Antibody Fv designs against an Actinomycetota acyl-CoA thioester hydrolase

Target sequence: MPAVWSAPVRFVECDQQGVAFNAHYLTWADEAVNAWWVAAGVPYGALAAWGVEYYVKATALDWSSSARYGDTVEVDAELAQLGRTSLTLALTVRVGERVCCTVRTTYVATAGGRPVPWPDEVRELVSAG

Starting Fv: VH: EVQLVQSGAEVKKPGASVKVSCKASGYTFKNFDIYWVRQAPGQGLEWIGEILAYDGETNFNEKFKSRATLTVDTSTSTAYLELSSLRSEDTAVYYCARGSSGRYWGQGTLVTVSS VL: DIQMTQSPSSLSASVGDRVTITCKASQNVYRYLAWFQQKPGKAPKGLIRSASFSYSGVPSRFSGSGSGTDFTLTISSLQPEDFATYYCQQSVSTPITFGQGTKVEIK

Folding the sequences together gives this model.
């Protein structure tokens, strides 16, 4: 499947050895997640009219190689788990076919500060992809 | 199109168990809850519980929690309700429905409990 | 548990009348409110989800409104085929609960 997000590794993102700092992988993953939601038809803020917000509950990153200055990173995203109030995306940050980092990000739907079920419309939209 | 097809009517004696099936088609089975509702003759709708096919997680109406078992078989896209220790007041039409807002319903299964 | 109270319990109306059914929740259910139609001997049929969103194939005369605790189903011009019992349902929290139903009879 094509990447949901792609960008060149910038000089300012790297250490003196040309290796991208670990924190930027989270930024790249976040951009990819936003692209995934938009592609599903749930752009930022779409749930506010419903009285529902979602937030990141947890993000886990596992590195296997480095991206360097001059590389183009590509991020793949897929739905890994769909719970009643939670949703987990599995992301792969890669350079070509070389996996640099795998990321799992879990979102929770909330209303009034409490977890609520994802609206059925959201479940239908993410199920169509 | 989305369809939920339930197993046929059952006649049971008090103290027995019944298992009702609900075969789903026309959608991604694992992504939606199946919930179960019953309707006694001349009465309203009473929610029994739900199961999410994605992970098998269940929630129950406390009234039924000790007697009801909900399962799914993802290979056949089928949900099951088993209700044990049947009483005459369990006589009802039992429905399955898809999703938390219940857009799609099975045709219903009459369970009659009589001596 | 969240109690759902419908009114009226029953009504009779003529073809062409505007019919309004209300549903009150004992706690905030936000927009997690659905409306169903059930004809005698048949399974319930979903009409409205998320308080106001009609499903494909539902006649345009059916509309839903409200949020929070107070919700309304409106039939703008009652037709003979609208003879049925109507239920509201909240799905924000378990146990999922229904209103007691509103029976609509056509004169």
């Amino acid at each position: 499947m094509p990447a949901v997000w792609s960008a060149p590794v910038r000089f300012v993102e790297c250490d003196q050895q040309g290796v991208a700092f670990n924190a930027h992988y989270l930024t790249w993953a976040d951009e990819a997640v936003n692209a995934w939601w938009v592609a599903a038809g749930v752009p930022y803020g779409a749930l506010a009219a419903w009285g529902v917000e979602y937030y990141v509950k947890a993000t886990a990153l596992d590195w296997s190689s480095s991206a360097r200055y001059g590389d183009t990173v590509e991020v793949d995203a897929e739905l890994a788990q769909l719970g009643r109030t939670s949703l987990t995306l599995a992301l792969t940050v890669r350079v070509g076919e070389r996996v640099c980092c795998t990321v799992r990000t879990t979102y929770v739907a909330t209303a009034g500060g409490r977890p609520v079920p994802w609206p059925d419309e959201v479940r239908e939209l993410v199920s169509a992809g | 199109e989305v369809q939920l097809v339930q197993s046929g009517a059952e006649v049971k004696k008090p103290g027995a168990s019944v298992k009702v099936s609900c075969k789903a088609s026309g959608y991604t089975f694992k992504n939606f809850d199946i919930y179960w509702v019953r309707q006694a003759p001349g009465q309203g709708l009473e929610w029994i519980g739900e199961i999410l096919a994605y992970d098998g997680e269940t929630n129950f109406n406390e009234k039924f929690k000790s007697r009801a078992t909900l399962t799914v078989d993802t290979s056949t896209s089928t949900a099951y309700l088993e209700l044990s220790s049947l009483r005459s007041e369990d006589t009802a039409v039992y429905y399955c429905a898809r999703g938390s807002s219940g857009r799609y319903w099975g045709q219903g299964t009459l369970v009659t409990v009589s001596s | 548990d969240i109690q759902m109270t419908q009114s009226p319990s029953s009504l009779s109306a003529s073809v062409g009348d505007r019919v309004t059914i209300t549903c009150k929740a004992s706690q905030n259910v936000y927009r997690y409110l659905a409306w169903f139609q059930q004809k005698p001997g048949k399974a319930p049929k979903g009409l409205i989800r998320s308080a106001s969103f009609s499903y494909s194939g539902v006649p345009s005369r059916f509309s839903g409104s409200g949020s929070g605790t107070d919700f309304t189903l409106t039939i703008s011009s009652l037709q003979p085929e609208d003879f049925a019992t109507y239920y509201c349902q909240q799905s924000v929290s378990t146990p999922i609960t229904f209103g007691q139903g509103t029976k609509v009879e056509i004169k």

The site includes the target's strand L79 to L82, the loop bearing R84, the helical stretch D120 to S127, and a largely nonpolar patch around W50, V52, V116 and P117. Antibody positions are marked heavy or light and numbered sequentially along each chain; unmarked residues are the target's. All structures and binding effects here are computed rather than measured, and may be mistaken. Each step is compared with the working design, the best so far.

Step 1 is light R31Y + light S93E. The arginine rests against W50, and the serine has no steady partner. The predicted effect is neutral. Tyrosine keeps the W50 contact and glutamate forms a salt bridge with R114, perhaps too exposed to add much. Neither edit is kept.

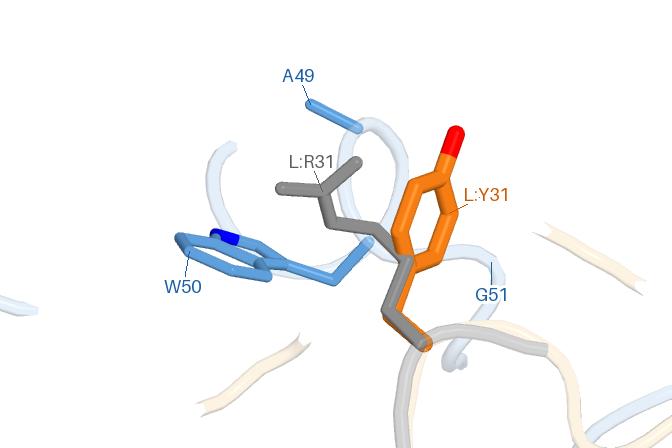
Light R31Y beside target A49, W50 and G51, with the old side chain gray, the new one orange and the target blue. Here and below, any dashes link polar atoms that lie close in one sampled model; the text counts only contacts that most of the models share.

Step 2, heavy L52N + light R31L + light Y32M, replaces a leucine against G83 and R84, the arginine on W50, and a tyrosine that covers V52, V116 and P117 and hydrogen-bonds to the P117 backbone. The variant ranks far worse and cannot be placed reliably. Losing the tyrosine's ring and hydroxyl is a plausible cause, though not an isolated one.

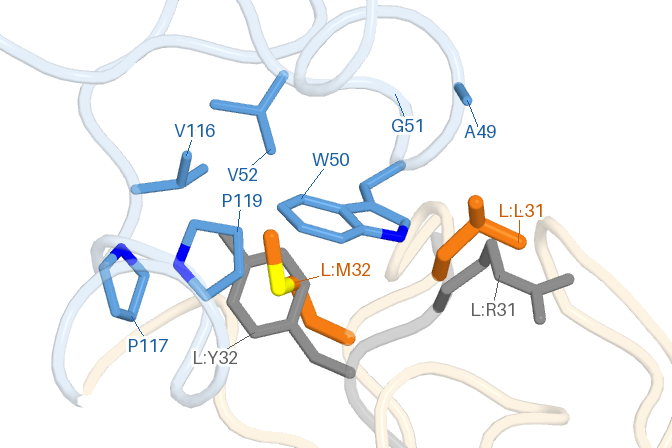
Light Y32M and light R31L with target W50, V52, V116 and P117.

Step 3 is heavy N31F + heavy D33F + light R31N. Heavy N31 touches L82 and hydrogen-bonds to S127, heavy D33 pairs with R84, and light R31 meets W50. The modelled interface improves, and all three edits enter the working design. Heavy F31 lies against L79, L82, V126 and S127, retaining a backbone hydrogen bond to R123. Heavy F33 contacts R84 and R123, and light N31 stays on W50. Burying nonpolar surface and setting a ring against the arginines probably outweighs the loss of the salt bridge and several other R84 contacts.

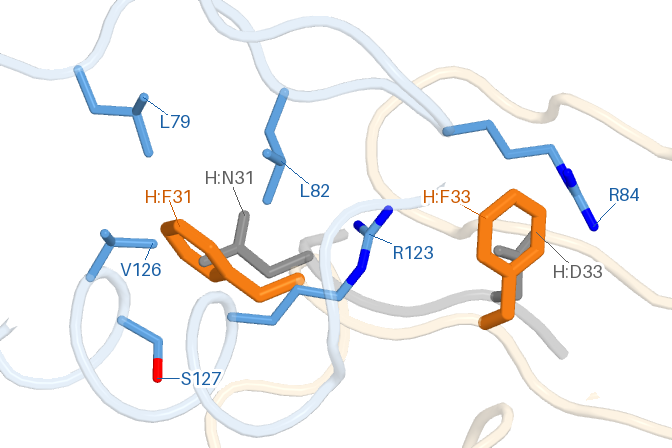
Heavy N31F and heavy D33F among target L79, L82, R84, R123, V126 and S127.

In step 4, heavy E50G + heavy R98K alters residues that form salt bridges with R84 and E124, respectively. This is predicted to weaken binding greatly. Lysine still pairs with E124, but glycine contacts nothing, so leaving R84 without its acidic partner is the likelier problem.

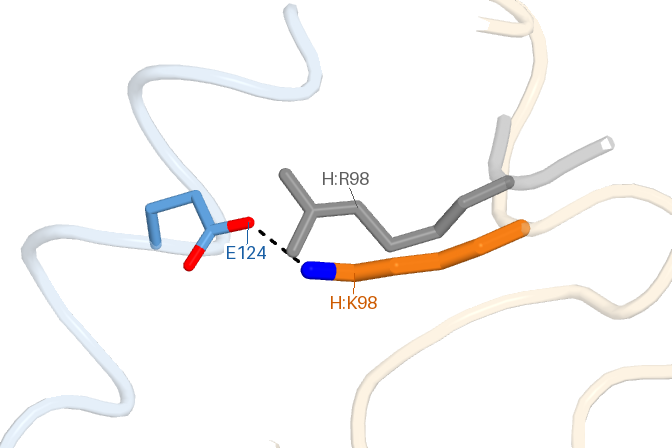
Heavy R98K next to target E124.

Step 5 tries heavy E57Y + light N31V + light T94Q. The glutamate grazes G83 and R84, the asparagine sits on W50, and the threonine brushes R84. The predicted effect is strongly negative, and no dependable pose emerges. The modest original contacts do not explain why.

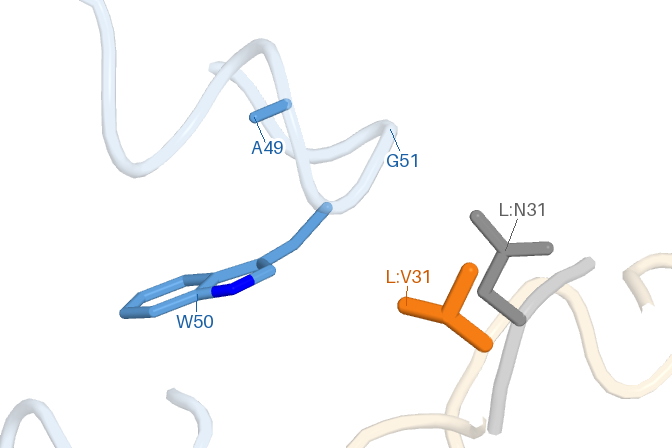
Light N31V near target A49, W50 and G51.

Step 6 combines heavy T28V + heavy F32T + light R49M. The threonine skims S127, the phenylalanine lies across D120, R123 and E124, and the arginine, a framework residue, pairs with E121. The modelled interface deteriorates sharply. Heavy V28 stays peripheral, heavy T32 hardly reaches R123, and light M49 touches E121 without a salt bridge. Both losses along this helix probably contribute.

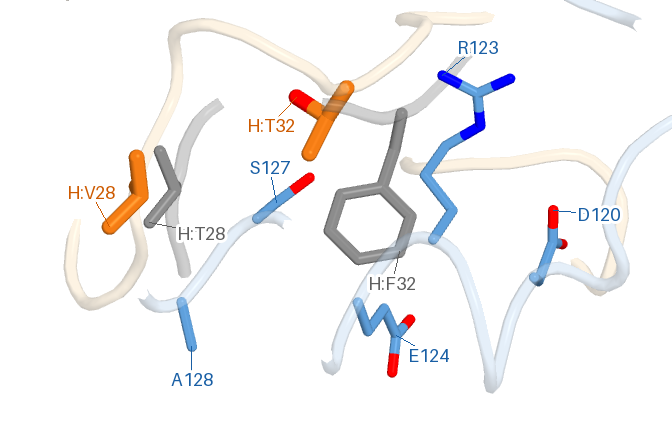
Heavy F32T and heavy T28V along target D120, R123, E124 and S127.

Step 7 is heavy S101K + light V92Y + light S93Q. Heavy S101 hydrogen-bonds to D120 through both backbone and side chain, light V92 touches V116, and light S93 grazes R84. The result ranks much worse. Lysine pairs with E121, tyrosine adds a hydrogen bond to the A111 backbone, and both new light residues reach R114. These gains apparently cannot replace the small serine's close fit to D120.

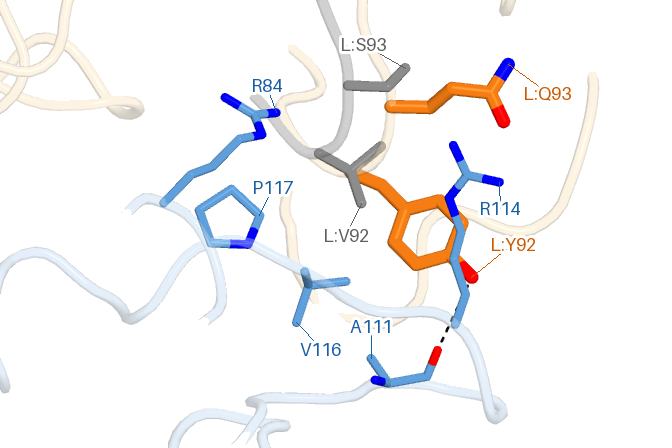
Light V92Y and light S93Q near target R84, A111, R114 and V116.

Step 8, heavy F32L + light V92M, changes the ring over D120, R123 and E124 and the valine on V116. It is predicted to be very harmful. Methionine keeps the V116 contact, while leucine meets R123 and S127 but loses D120 and E124. Together with step 6, this suggests that heavy 32 needs a broad, flat ring, beyond being hydrophobic.

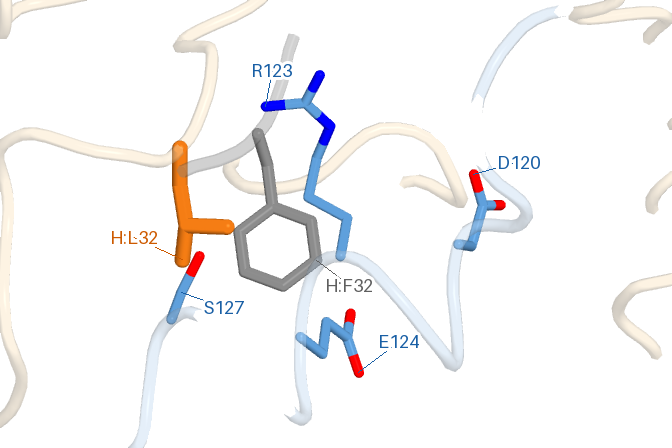
Heavy F32L against target D120, R123, E124 and S127.

Step 9 makes heavy Y54W + light T94V. The tyrosine lies on Q81 and L82 and hydrogen-bonds to the A80 backbone; the threonine is at the fringe of R84. The pair is predicted to be helpful and joins the working design. Tryptophan spans L79 to L82, without the hydrogen bond, while valine remains marginal. Wider coverage of the strand is the likely gain.

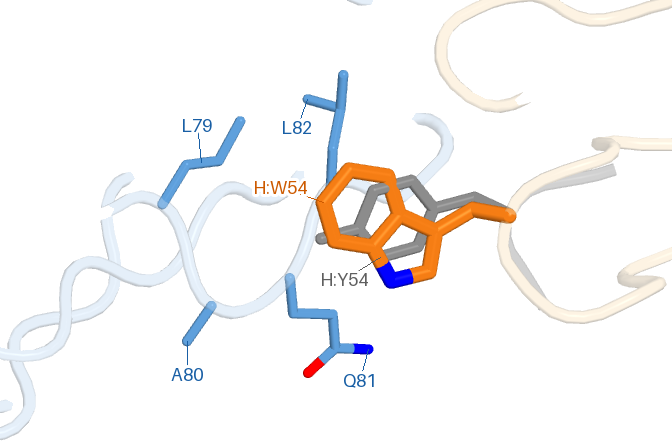
Heavy Y54W over target L79, A80, Q81 and L82.

Step 10 is heavy G99E + heavy S100L + light Y30G. The glycine skirts D120, the serine's backbone hydrogen-bonds to it, and the tyrosine rests on A111 and G112. The variant ranks worse. Leucine keeps the backbone bond and reaches P117, but glutamate puts negative charge close to D120 and E124, and light G30 gives up the ring's contacts. Repulsion and lost packing could both matter.

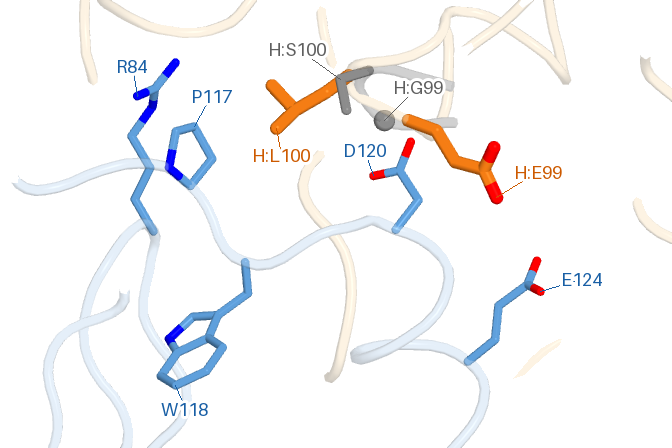
Heavy S100L and heavy G99E near target P117, D120 and E124.

Step 11, light S52T + light S93E + light I96T, involves a position with no steady contact and two that just brush R84. It is predicted to be harmless but no help, and is not kept. Neither threonine engages the target, and glutamate again pairs with R114. As in step 1, that bridge appears to be worth little.

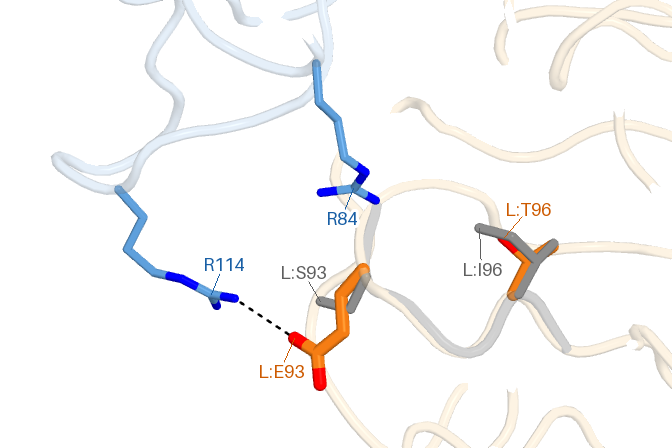
Light S93E and light I96T with target R84 and R114.

In step 12, heavy Y104F + light N31R changes a tyrosine that skims E124 and an asparagine that touches W50 and hydrogen-bonds to the A49 backbone. The ranking is about level, so the working design stands. Phenylalanine makes no steady contact, and the restored arginine makes both of asparagine's. This suggests that the gain in step 3 came mainly from the heavy edits.

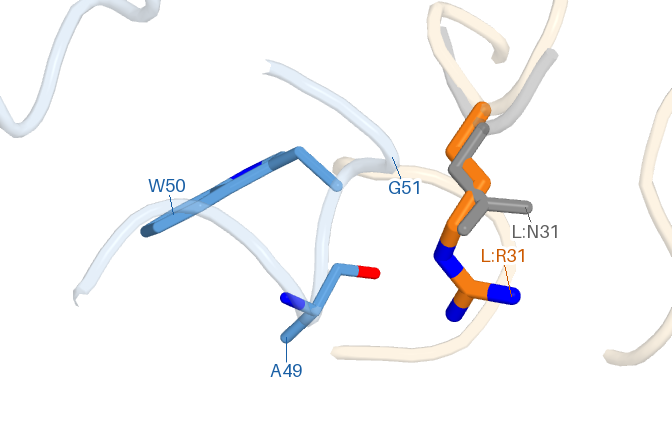
Light N31R beside target A49, W50 and G51.

Step 13 is heavy D55Y + heavy S100Y, replacing an aspartate at the edge of Q81 and the serine whose backbone binds D120. The predicted effect is negative. Heavy Y55 only grazes L82 and G83, while heavy Y100 keeps the D120 bond, touches P117 and hydrogen-bonds to R84. The contacts offer no clear reason for the decline.

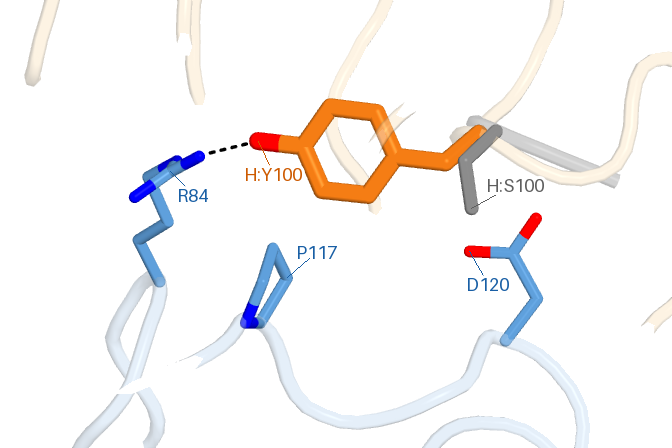
Heavy S100Y among target R84, P117 and D120.

Step 14 tries heavy F31Q + heavy F33Q + light V92T. Heavy F31 covers L79, L82, V126 and S127, heavy F33 meets R84 and R123, and light V92 touches V116. The modelled interface deteriorates. Heavy Q31 hydrogen-bonds to the backbone of R123, V126 and A128 but leaves L79, and the other two make only glancing contact. Polar bonds seem a poor trade for nonpolar packing here.

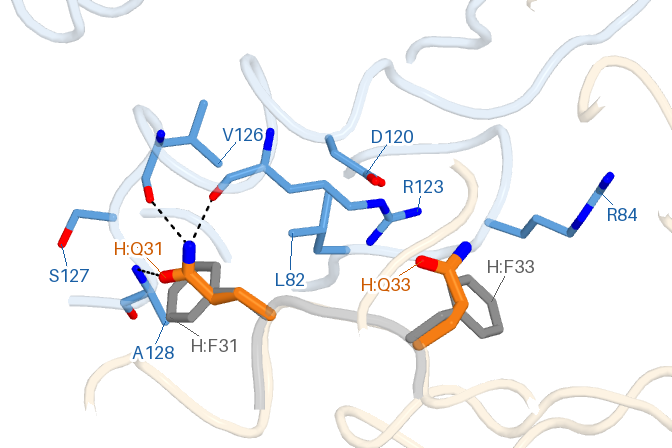
Heavy F31Q and heavy F33Q near target L82, R84, R123, V126 and A128.

Step 15, heavy E50I + light S93R, replaces R84's salt-bridge partner and a serine on its periphery. The variant ranks far worse, with no trustworthy placement. Removing the glutamate again looks costly, as in step 4, and an added positive charge near R84 may compound the loss.

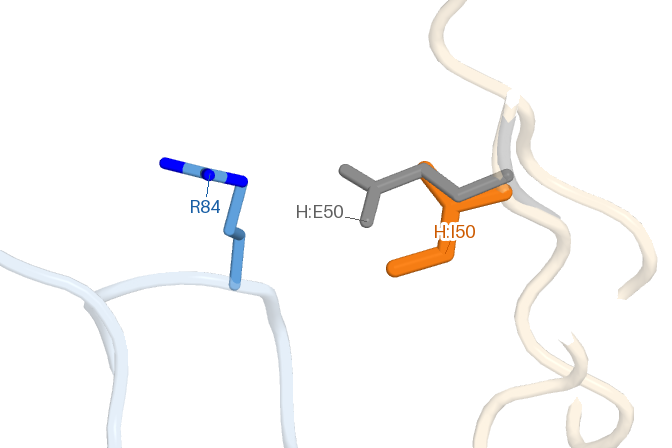
Heavy E50I beside target R84, with the variant laid onto the earlier design's pose.

Step 16 is heavy L52N + heavy S100H. The leucine contacts G83, and the serine's backbone binds D120. The pair is predicted to strengthen binding and is carried forward. Asparagine hydrogen-bonds to the L82 backbone, and histidine keeps the D120 bond. Nearby, heavy W54 gains hydrogen bonds to the A80 backbone and Q81, and heavy D55 to Q81. A better polar fit along the strand probably explains the gain, which also points to the light edits as the trouble in step 2.

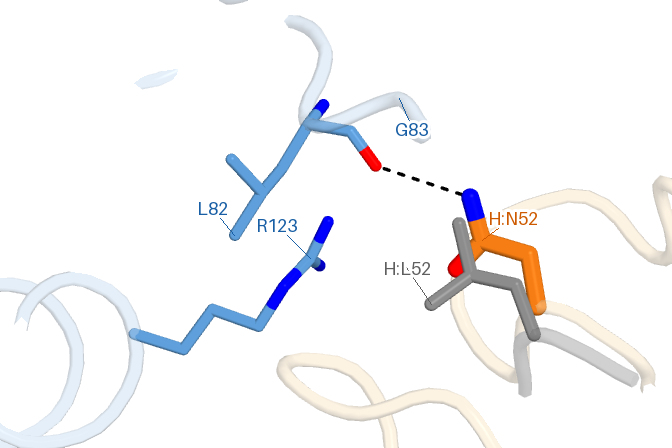
Heavy L52N near target L82, G83 and R123.

Step 17 makes heavy F31E + light Y30L. The phenylalanine lies against L79, V126 and S127, and the tyrosine against A111. The predicted effect is strongly negative. Leucine still touches A111, but glutamate holds only S127, and heavy W54 loses its bond to Q81. A charged side chain seems ill suited to the nonpolar surface at L79 and V126.

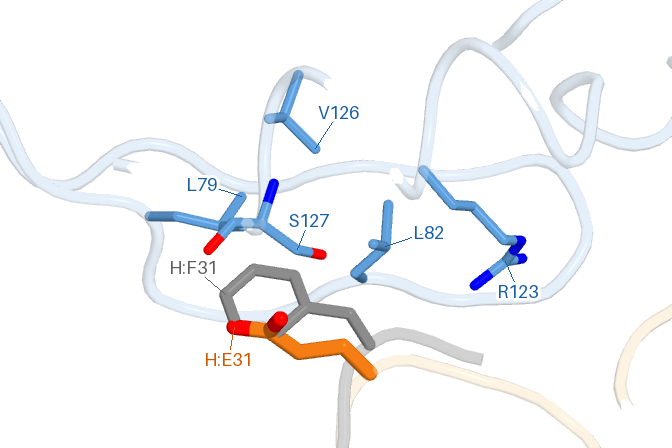
Heavy F31E among target L79, L82, R123, V126 and S127.

The best design overall comes from step 16 and ranks far better than the start, with a confidently modelled interface. It carries heavy N31F + D33F + L52N + Y54W + S100H and light R31N + T94V.

Final Fv: VH: EVQLVQSGAEVKKPGASVKVSCKASGYTFKFFFIYWVRQAPGQGLEWIGEINAWDGETNFNEKFKSRATLTVDTSTSTAYLELSSLRSEDTAVYYCARGHSGRYWGQGTLVTVSS VL: DIQMTQSPSSLSASVGDRVTITCKASQNVYNYLAWFQQKPGKAPKGLIRSASFSYSGVPSRFSGSGSGTDFTLTISSLQPEDFATYYCQQSVSVPITFGQGTKVEIK

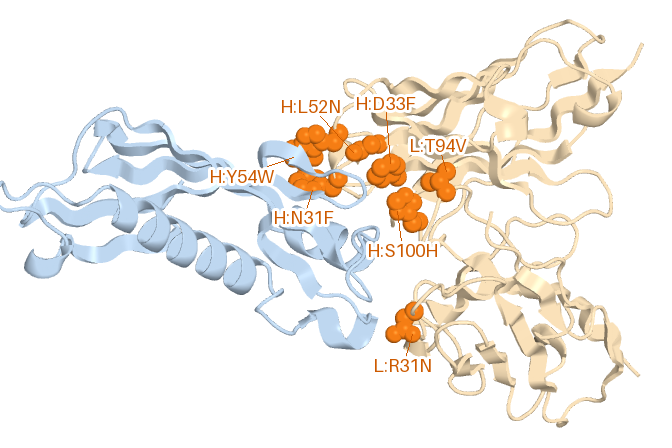
The final complex, with the target pale blue, the binder pale orange and side chains that differ from the start as orange spheres.

The predictions favor aromatic rings across this site: heavy F31 on L79 and V126, heavy F32 along R123 and E124, heavy F33 against R84 and R123, heavy W54 over the strand, and light Y32 on V52, V116 and P117. They also favor well-placed polar partners: heavy E50 for R84, heavy N52 for the L82 backbone, a small hydrogen-bonding serine at heavy 101 for D120, and positive charges at heavy 98 and light 49 for E124 and E121. Light 31 accepts arginine, asparagine or tyrosine, and reaching R114 brings no evident benefit.

Because the edits come in groups, each assignment is an inference. On that basis, the predictions argue against shrinking the central rings or making them polar, removing R84's acidic partner, adding negative charge beside D120 and E124, and giving up close contacts at the center for new ones at the rim.